# Shaping a nanobody interface against an exo-alpha-sialidase

A tryptophan, accompanied by leucines and a valine, marks this site on an exo-alpha-sialidase from Actinomycetota.

Target sequence: MVPEPPVLSLPRLVAAASSGSTVVAVLALRPPLAVSHDAGLTWRESGRGLPAGRAVAIADDDPDTILYAARNRLYLSRDGGRFWQAVAVELPEIEAVALIG

Starting nanobody: EVQLVESGGGLVQPGGSLRLSCAASGRTDGVITMGWYRQAPGKGRELVAGIGIARGRTGYADSVKGRFTISRDNAKNTLYLQMNSLRPEDTAVYYCAFLLKVLIGGGDTLANYWGQGTLVTVSS

Predicted structure:
């Protein structure tokens, strides 16, 4: 029995985070984010209009809360990546983030 | 390369229990999430339960909450699905899948690795 080959889902991956069945991926594409709610079976685009970034985190106990770092800005979603708002602080270029819950 | 083999399926009466296992072999570094899926005849494949690698947070389809439990044994590289209070509508081929970062040429890609499936039949 020959195993099935892997199914390629998302190219140009920069970073990914997961919580439960939610996965958020940062891509070197436009828009720069993709979200799955079925652990990677299906994906939707996210982050239309946001700049390219390098890091993403999901709150451990709330997969709707997502923090995305792009260059020197943070962006927060509270609805699973459907809408994003910029955090009002500019920082040095950000390469990693975490949400401590 | 990861290979996944499911086992534990079979025929069971309504209200019964089964425990599915998914043995993983090969390289599992880069795993983002793992999950159990099912596909009933004539229907699409749907998520049953998922578990994230970092903190082990689980997620369940509404139709199985409270009846099914996903778990993992890191030492044995095995994913489990404990299925209790089974119903005829749980009849399906059950698949495990791992979502991994894989390096392809000039960049990383997310890819799903699938097992071949194990049949669960719930019937009187």
């Amino acid at each position: 029995m020959v195993p099935e080959p892997p199914v390629l889902s998302l190219p140009r991956l920069v970073a990914a985070a997961s919580s439960g069945s939610t996965v958020v991926a940062v891509l070197a594409l436009r828009p720069p984010l993709a979200v799955s709610h079925d652990a990677g079976l299906t994906w939707r685009e996210s982050g239309r209009g946001l700049p390219a970034g390098r890091a993403v985190a999901i709150a451990d106990d709330d997969p709707d809360t997502i923090l995305y770092a792009a260059r020197n800005r943070l962006y927060l979603s509270r609805d699973g990546g459907r809408f994003w708002q910029a955090v009002a602080v500019e920082l040095p270029e950000i390469e990693a983030v975490a949400l401590i819950g | 390369e990861v290979q996944l083999v499911e086992s534990g399926g079979g025929l069971v009466q309504p209200g019964g229990s089964l425990r599915l296992s998914c043995a993983a072999s090969g390289r599992t570094d880069g795993v983002i999430t793992m999950g159990w899926y099912r596909q009933a005849p004539g229907k699409g494949r749907e998520l049953v339960a998922g578990i994230g690698i970092a903190r082990g947070r689980t997620g369940y389809a509404d139709s199985v909450k409270g009846r099914f439990t996903i778990s993992r044994d890191n030492a044995k590289n095995t994913l489990y699905l404990q299925m209790n209070s089974l119903r005829p509508e749980d009849t399906a081929v059950y698949y495990c899948a791992f979502l991994l970062k894989v390096l392809i040429g000039g960049g990383d890609t997310l890819a799903n690795y699938w097992g071949q499936g194990t049949l669960v039949t719930v019937s009187s």

The nanobody's third binding loop, CDR3, runs along the target from Pro6 to Leu13 and reaches that tryptophan, Trp43. CDR1 and CDR2 lie near the target's Ser18, Val23 and Asp60. All structures and binding effects here are computed, not measured.

Each step modifies the parent, the best design so far. Edited residues belong to the nanobody, and the residues they touch belong to the target.

## 1. Positions 52 and 109

The edits are glycine 52 to lysine, beside Ser18 and Gly20, and threonine 109 to aspartate, against Leu8 and Pro11. They seem to diminish predicted affinity sharply, and the parent stays. No reliable pose emerges, though lysine's bulk or a charge beside nonpolar residues could be responsible.

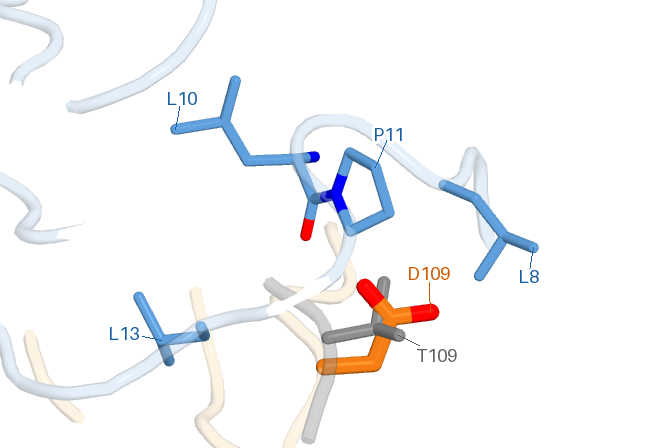
Threonine 109 (gray, old) to aspartate (orange, new), overlaid on the parent's pose near the target's Leu8 and Pro11 (blue). The close-ups each come from a single predicted structure, whose polar contacts are dashed; only those that persist from model to model count as bonds in the text.

## 2. Positions 99 and 113

Leucine 99 to glycine removes a side chain touching Val23, Gly40 and Trp43, while tyrosine 113 to tryptophan enlarges the ring on Pro6. On a quick reading, the pair hurts modelled binding badly and is dropped. The complex is uncertain, but glycine plausibly leaves a hydrophobic cavity.

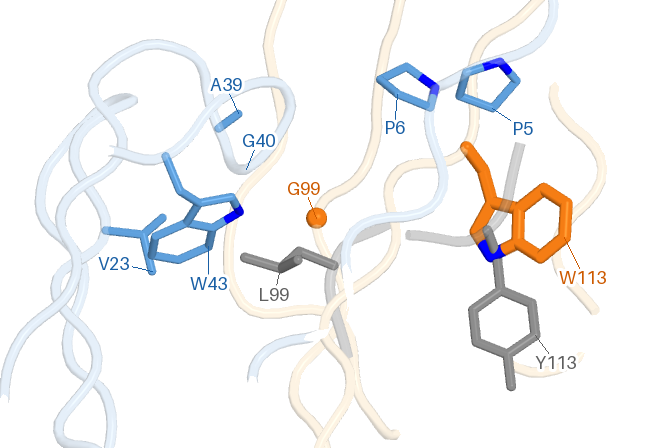
Leucine 99 to glycine and tyrosine 113 to tryptophan, with the target's Pro6, Val23 and Trp43.

## 3. Positions 50, 109 and 110

Glycine 50 to aspartate, near Gly20, accompanies threonine 109 to valine and leucine 110 to alanine. Leu110 rests against Leu10, Leu13 and Trp43. The expected effect is much weaker binding, so the parent remains. No pose is dependable, although alanine probably covers too little of this nonpolar patch.

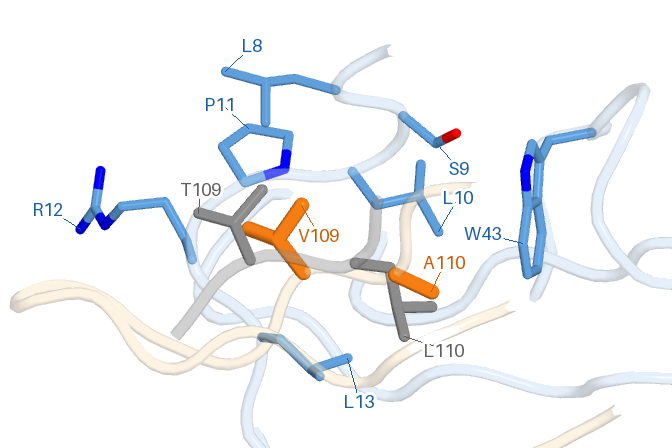
Leucine 110 to alanine and threonine 109 to valine, overlaid near the target's Leu10 and Trp43.

## 4. Positions 32 and 110

Isoleucine 32 to aspartate alters a contact with Ala16, and leucine 110 to glutamine one with Trp43. According to the prediction, the variant holds the target far less well, and it is discarded. Its placement is unresolved; burying polar groups may cost too much hydration.

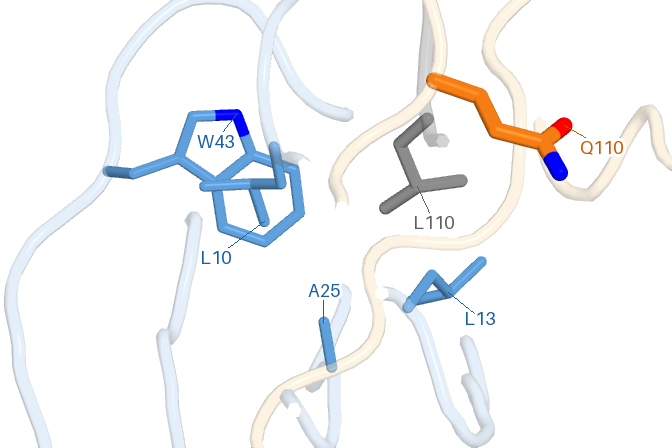
Leucine 110 to glutamine, overlaid near the target's Leu10, Leu13 and Trp43.

## 5. Positions 32 and 52

Isoleucine 32 to tyrosine and glycine 52 to asparagine change two neighbours of Ser18. Computed binding comes out about equal to that of the parent, which is retained. Tyr32 keeps the Ala16 contact and a backbone hydrogen bond to Ser18. Asn52 also bonds to Ser18, a gain perhaps offset as the nanobody's Thr33 leaves Val23.

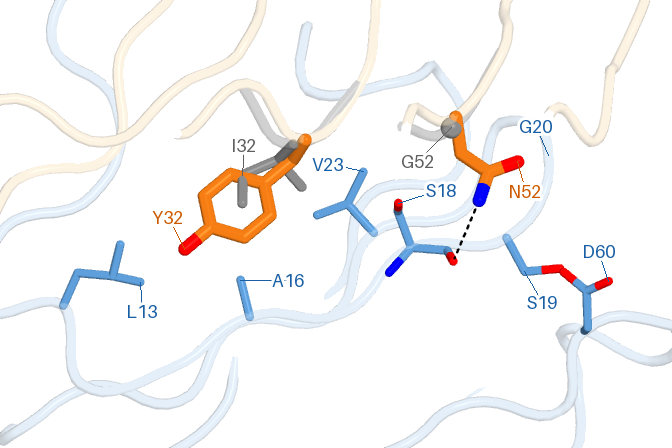
Isoleucine 32 to tyrosine and glycine 52 to asparagine, with the target's Ala16 and Ser18.

## 6. Positions 33 and 50

Threonine 33 to leucine, against Val23 and Ala39, joins glycine 50 to isoleucine, near Gly20. Predicted affinity seems to fall steeply, and neither is kept. Leu33 trades Val23 for Ser18, and Ile50 meets Gly20 and Ser21. The nanobody loses hydrogen bonds to Ser18 and Asp60, suggesting that added bulk displaces its loops.

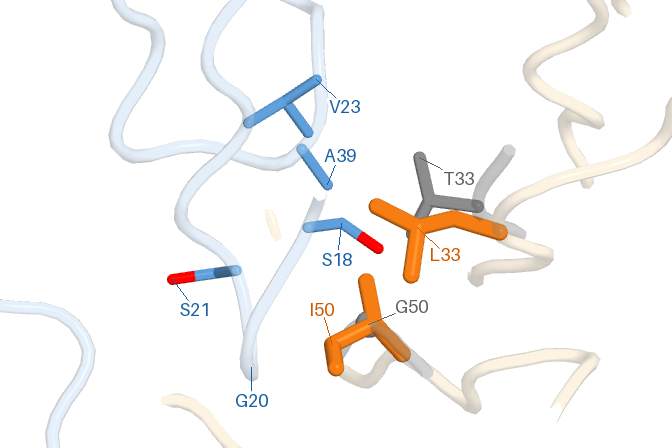
Threonine 33 to leucine and glycine 50 to isoleucine, with the target's Gly20, Ser21 and Ala39.

## 7. Positions 110 and 112

Leucine 110 to tyrosine, at Trp43, is paired with asparagine 112 to glutamine. Asn112 hydrogen-bonds to Ser9 and, through its backbone, to Val7. In brief, modelled binding suffers greatly, and the parent stands. Without a trustworthy structure, a buried tyrosine hydroxyl is only one possible cause.

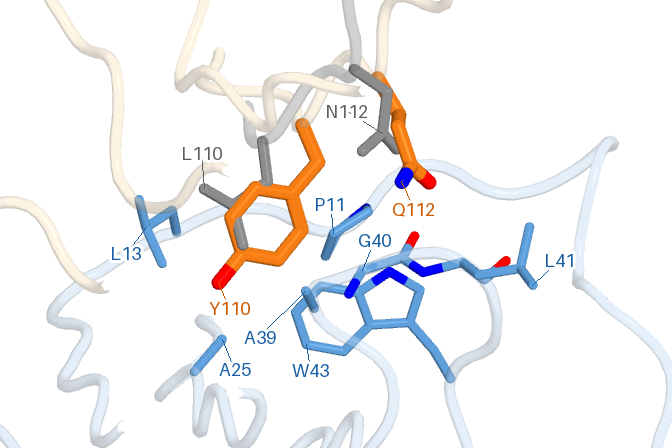
Leucine 110 to tyrosine and asparagine 112 to glutamine, with the target's Leu13, Leu41 and Trp43.

## 8. Positions 59 and 99

This step combines glycine 59 to alanine, grazing Gly20 and Ser21, with leucine 99 to aspartate, facing Val23 and Trp43. Binding is expected to become far weaker, and both are set aside. The pose is unsettled, but a carboxylate in hydrophobic surroundings is the likelier culprit.

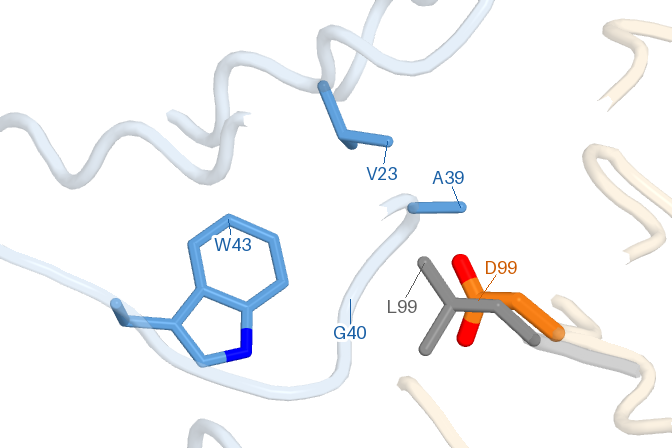
Leucine 99 to aspartate, overlaid near the target's Val23 and Trp43.

## 9. Positions 104 and 108

Isoleucine 104 to valine shortens a side chain on Leu8, and aspartate 108 to alanine trims a residue bonded to Arg12 and Leu13. The prediction has the variant holding about as well as the parent, which stays. Val104 loses contact, while Ala108 keeps the bonds, presumably because they need only backbone atoms.

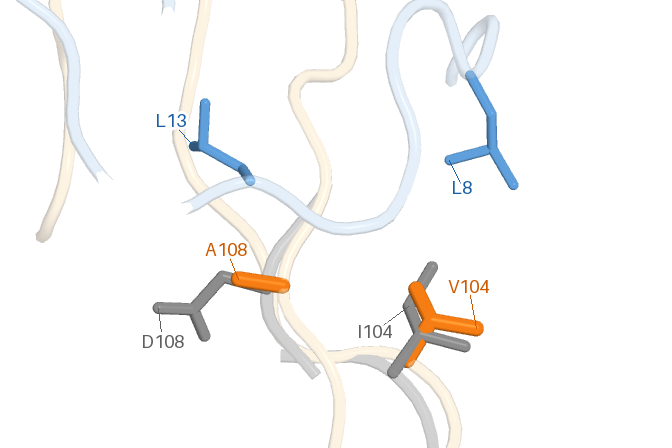
Aspartate 108 to alanine and isoleucine 104 to valine, with the target's Leu8 and Leu13.

## 10. Positions 110 and 112

Leucine 110 to isoleucine reshapes the side chain on Trp43, and asparagine 112 to leucine replaces the partner of Ser9. With these edits, predicted binding comes out stronger, making this the new parent. Ile110 still meets Leu10, Leu13 and Trp43. Leu112 keeps the Val7 backbone bond and reaches Leu41. That hydrophobic contact may explain the gain, though neither edit is tested alone.

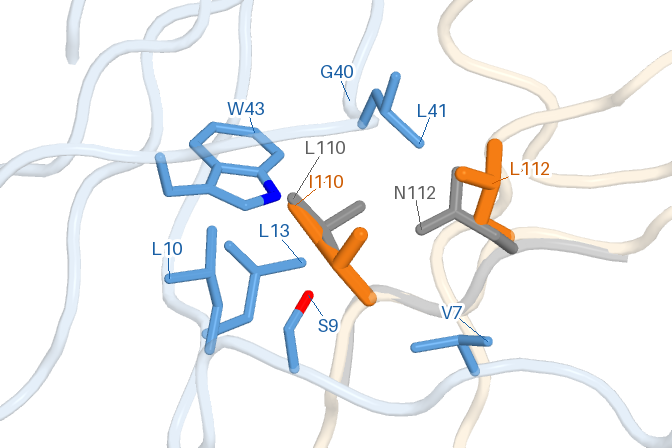
Leucine 110 to isoleucine and asparagine 112 to leucine, with the target's Leu10, Leu41 and Trp43.

## 11. Positions 110 and 113

Isoleucine 110 to methionine, on Trp43, comes with tyrosine 113 to proline, on Pro6. They seem to reduce computed affinity severely and are abandoned. No convincing arrangement is found; proline may distort the backbone, or flexible methionine may fit poorly.

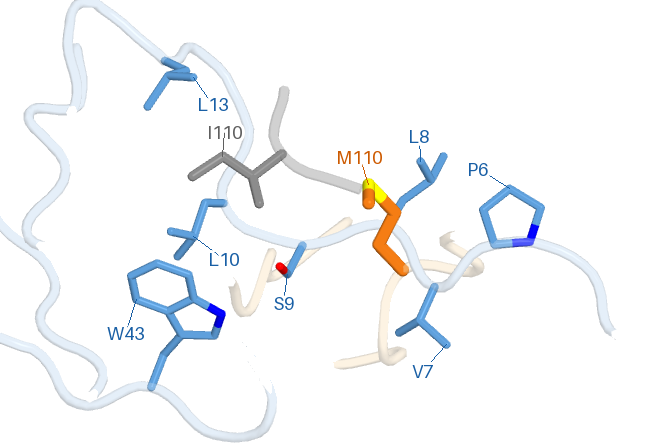
Isoleucine 110 to methionine, overlaid near the target's Leu10, Leu13 and Trp43.

## 12. Positions 111 and 113

Alanine 111 to valine enlarges a residue skimming Pro6, Val7 and Leu8, while tyrosine 113 to alanine removes the ring on Pro6. At a glance, predicted binding is badly hurt, and the parent continues. The geometry is unreliable, but every variant lacking the nanobody's Tyr113 has fared poorly, hinting that it matters.

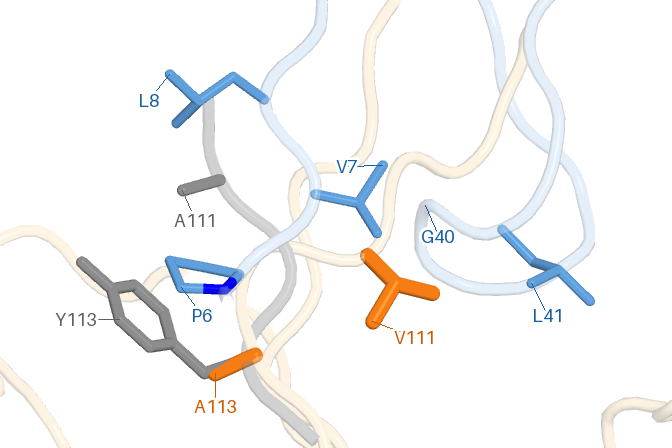
Alanine 111 to valine and tyrosine 113 to alanine, overlaid near the target's Pro6 and Leu8.

## 13. Positions 32 and 110

Isoleucine 32 to valine and isoleucine 110 to valine shorten the side chains on Ala16 and Trp43, respectively. The expected effect is neither stronger nor weaker binding, so the parent is kept. Val32 exchanges Ala16 for Val23, and Val110 exchanges Trp43 for Ser9, trades that may roughly balance.

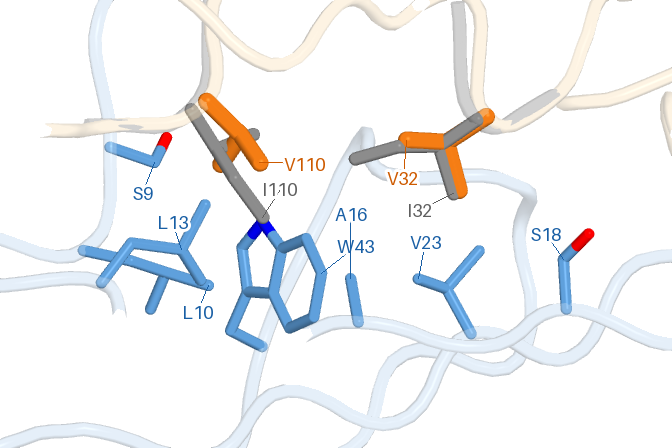
Isoleucines 32 and 110 to valine, with the target's Ser9, Val23 and Trp43.

## 14. Positions 57, 108 and 110

The edits are arginine 57 to glutamate, at Asp60 and Asp61, aspartate 108 to glutamate, at Leu13, and isoleucine 110 to phenylalanine, at Trp43. By the prediction, the hold is no better or worse, and none is adopted. Phe110 additionally reaches Ala16, Val23 and Ala25, but repulsion between Glu57 and the target's Asp60 may cancel any benefit.

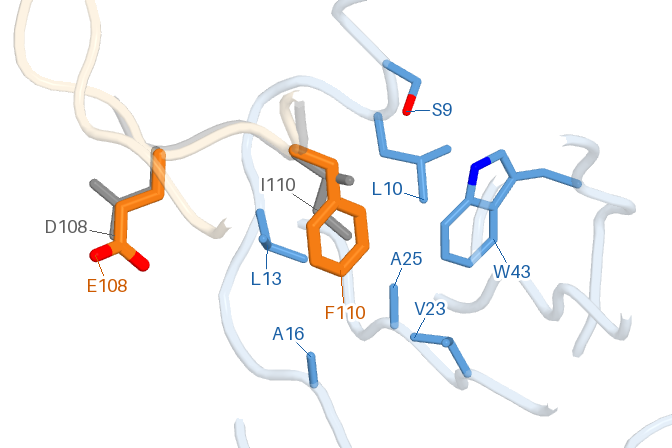
Isoleucine 110 to phenylalanine and aspartate 108 to glutamate, with the target's Leu13, Val23 and Trp43.

## 15. Positions 33 and 107

Threonine 33 to valine removes a hydroxyl near Val23 and Ala39, and glycine 107 to glutamate changes a residue with no stable partner. Modelled binding comes out stronger than the parent's, and both are carried forward. Val33 keeps Ala39, while Glu107 lies against Arg12. Charge attraction, a nonpolar side chain of threonine's size, or both could contribute.

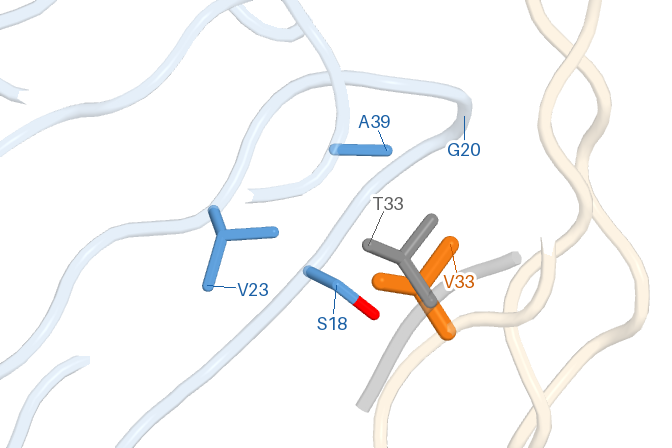
Threonine 33 to valine, with the target's Val23 and Ala39.

## 16. Positions 32, 52 and 53

Isoleucine 32 to valine and glycine 52 to aspartate, both beside Ser18, accompany isoleucine 53 to alanine, which lacks a lasting contact. Together they seem to enhance predicted affinity, giving a new parent. Asp52 lies along Ser18, Ser19 and Gly20, hydrogen-bonding to the Gly20 backbone. The nanobody's Val32 and Val33 both reach Val23, while Ala53 stays free. A closer fit is plausible, but the credit cannot be divided.

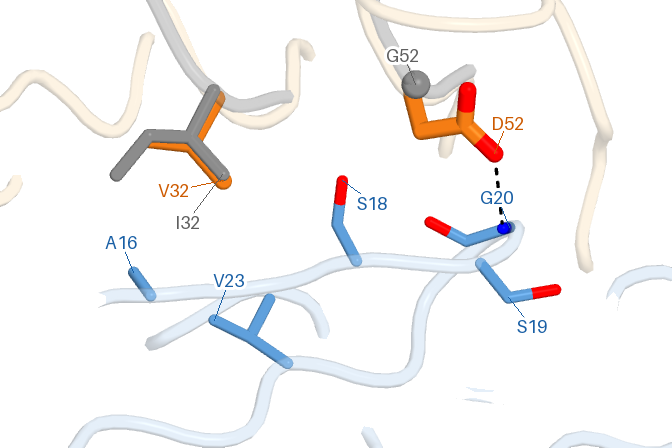
Glycine 52 to aspartate and isoleucine 32 to valine, with the target's Ser18, Gly20 and Val23.

## 17. Positions 59 and 109

Glycine 59 to threonine and threonine 109 to histidine enlarge residues in glancing contact around Ser21 and Pro11, respectively. In short, they seem neutral for computed binding and are not retained. Thr59 bonds to the Ser21 backbone, and His109 meets Ser9, Leu10 and Pro11. The contacts do not explain why nothing is gained.

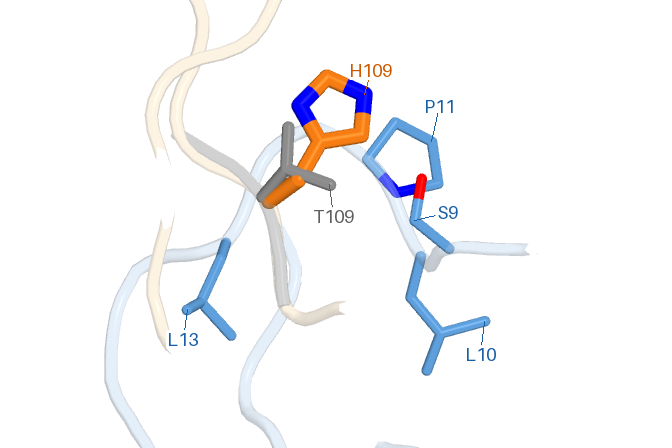
Threonine 109 to histidine, with the target's Ser9, Leu10 and Pro11.

## 18. Positions 104 and 108

Isoleucine 104 to leucine, now at Pro6, joins aspartate 108 to glutamate, at Arg12 and Leu13. Binding is expected to be about unchanged, and the parent remains. Leu104 loses steady contact and Glu108 preserves the backbone bonds, again suggesting tolerant positions.

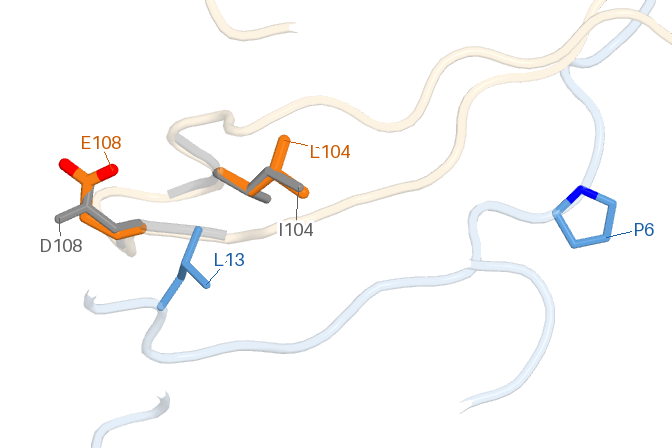
Aspartate 108 to glutamate and isoleucine 104 to leucine, with the target's Pro6 and Leu13.

## 19. Positions 32 and 59

Valine 32 to tyrosine, on Val23, is combined with glycine 59 to asparagine, near Ser21. According to the prediction, the variant holds no better or worse, so the parent stays. Tyr32 swaps Val23 for Ala16 and Asn59 hydrogen-bonds to Ser21, a bond perhaps worth little more than one to water.

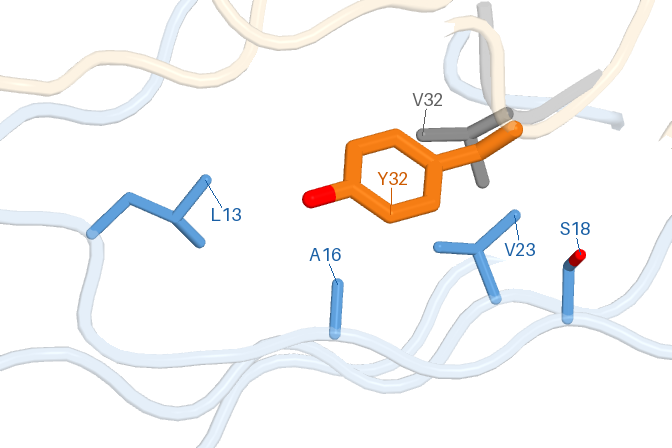
Valine 32 to tyrosine, with the target's Ala16, Ser18 and Val23.

## What the predictions favor

The best design arises in step 16 and is predicted to bind far better than the start. Its new residues are Val32, Val33, Asp52, Ala53, Glu107, Ile110 and Leu112.

Final sequence: EVQLVESGGGLVQPGGSLRLSCAASGRTDGVVVMGWYRQAPGKGRELVAGIDAARGRTGYADSVKGRFTISRDNAKNTLYLQMNSLRPEDTAVYYCAFLLKVLIGGEDTIALYWGQGTLVTVSS

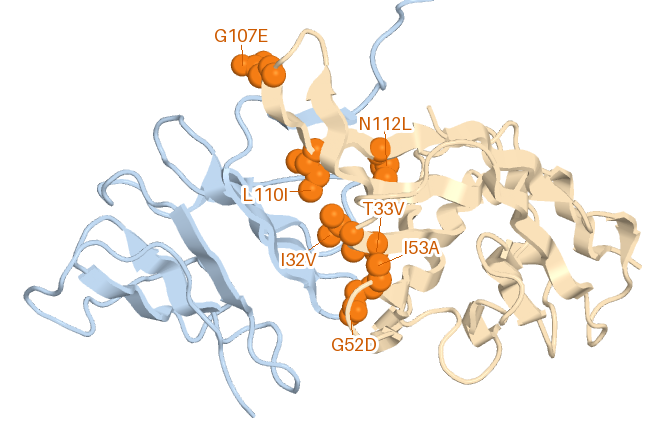
The final complex, with the target pale blue, the nanobody pale orange and changed side chains as orange spheres.

The predictions favor a CDR3 that pairs with the target's backbone between Leu8 and Leu13 and supplies hydrophobic side chains. The nanobody's Leu99 and Ile110 cover Trp43, its Leu112 covers Leu41, and its Tyr113 rests on Pro6. Valine and phenylalanine also appear acceptable at 110.

Around this core, they favor compact valines at nanobody positions 32 and 33, aspartate at 52 against Gly20, glutamate at 107 beside Arg12, and arginines at 55 and 57 facing Asp60. Positions 32, 59, 104 and 108 allow some variety.

They disfavor tiny or polar residues at 99 and 110, replacement of the nanobody's Gly50 or Tyr113, leucine at 33 and lysine at 52. Because every step combines edits, each of these preferences remains an inference.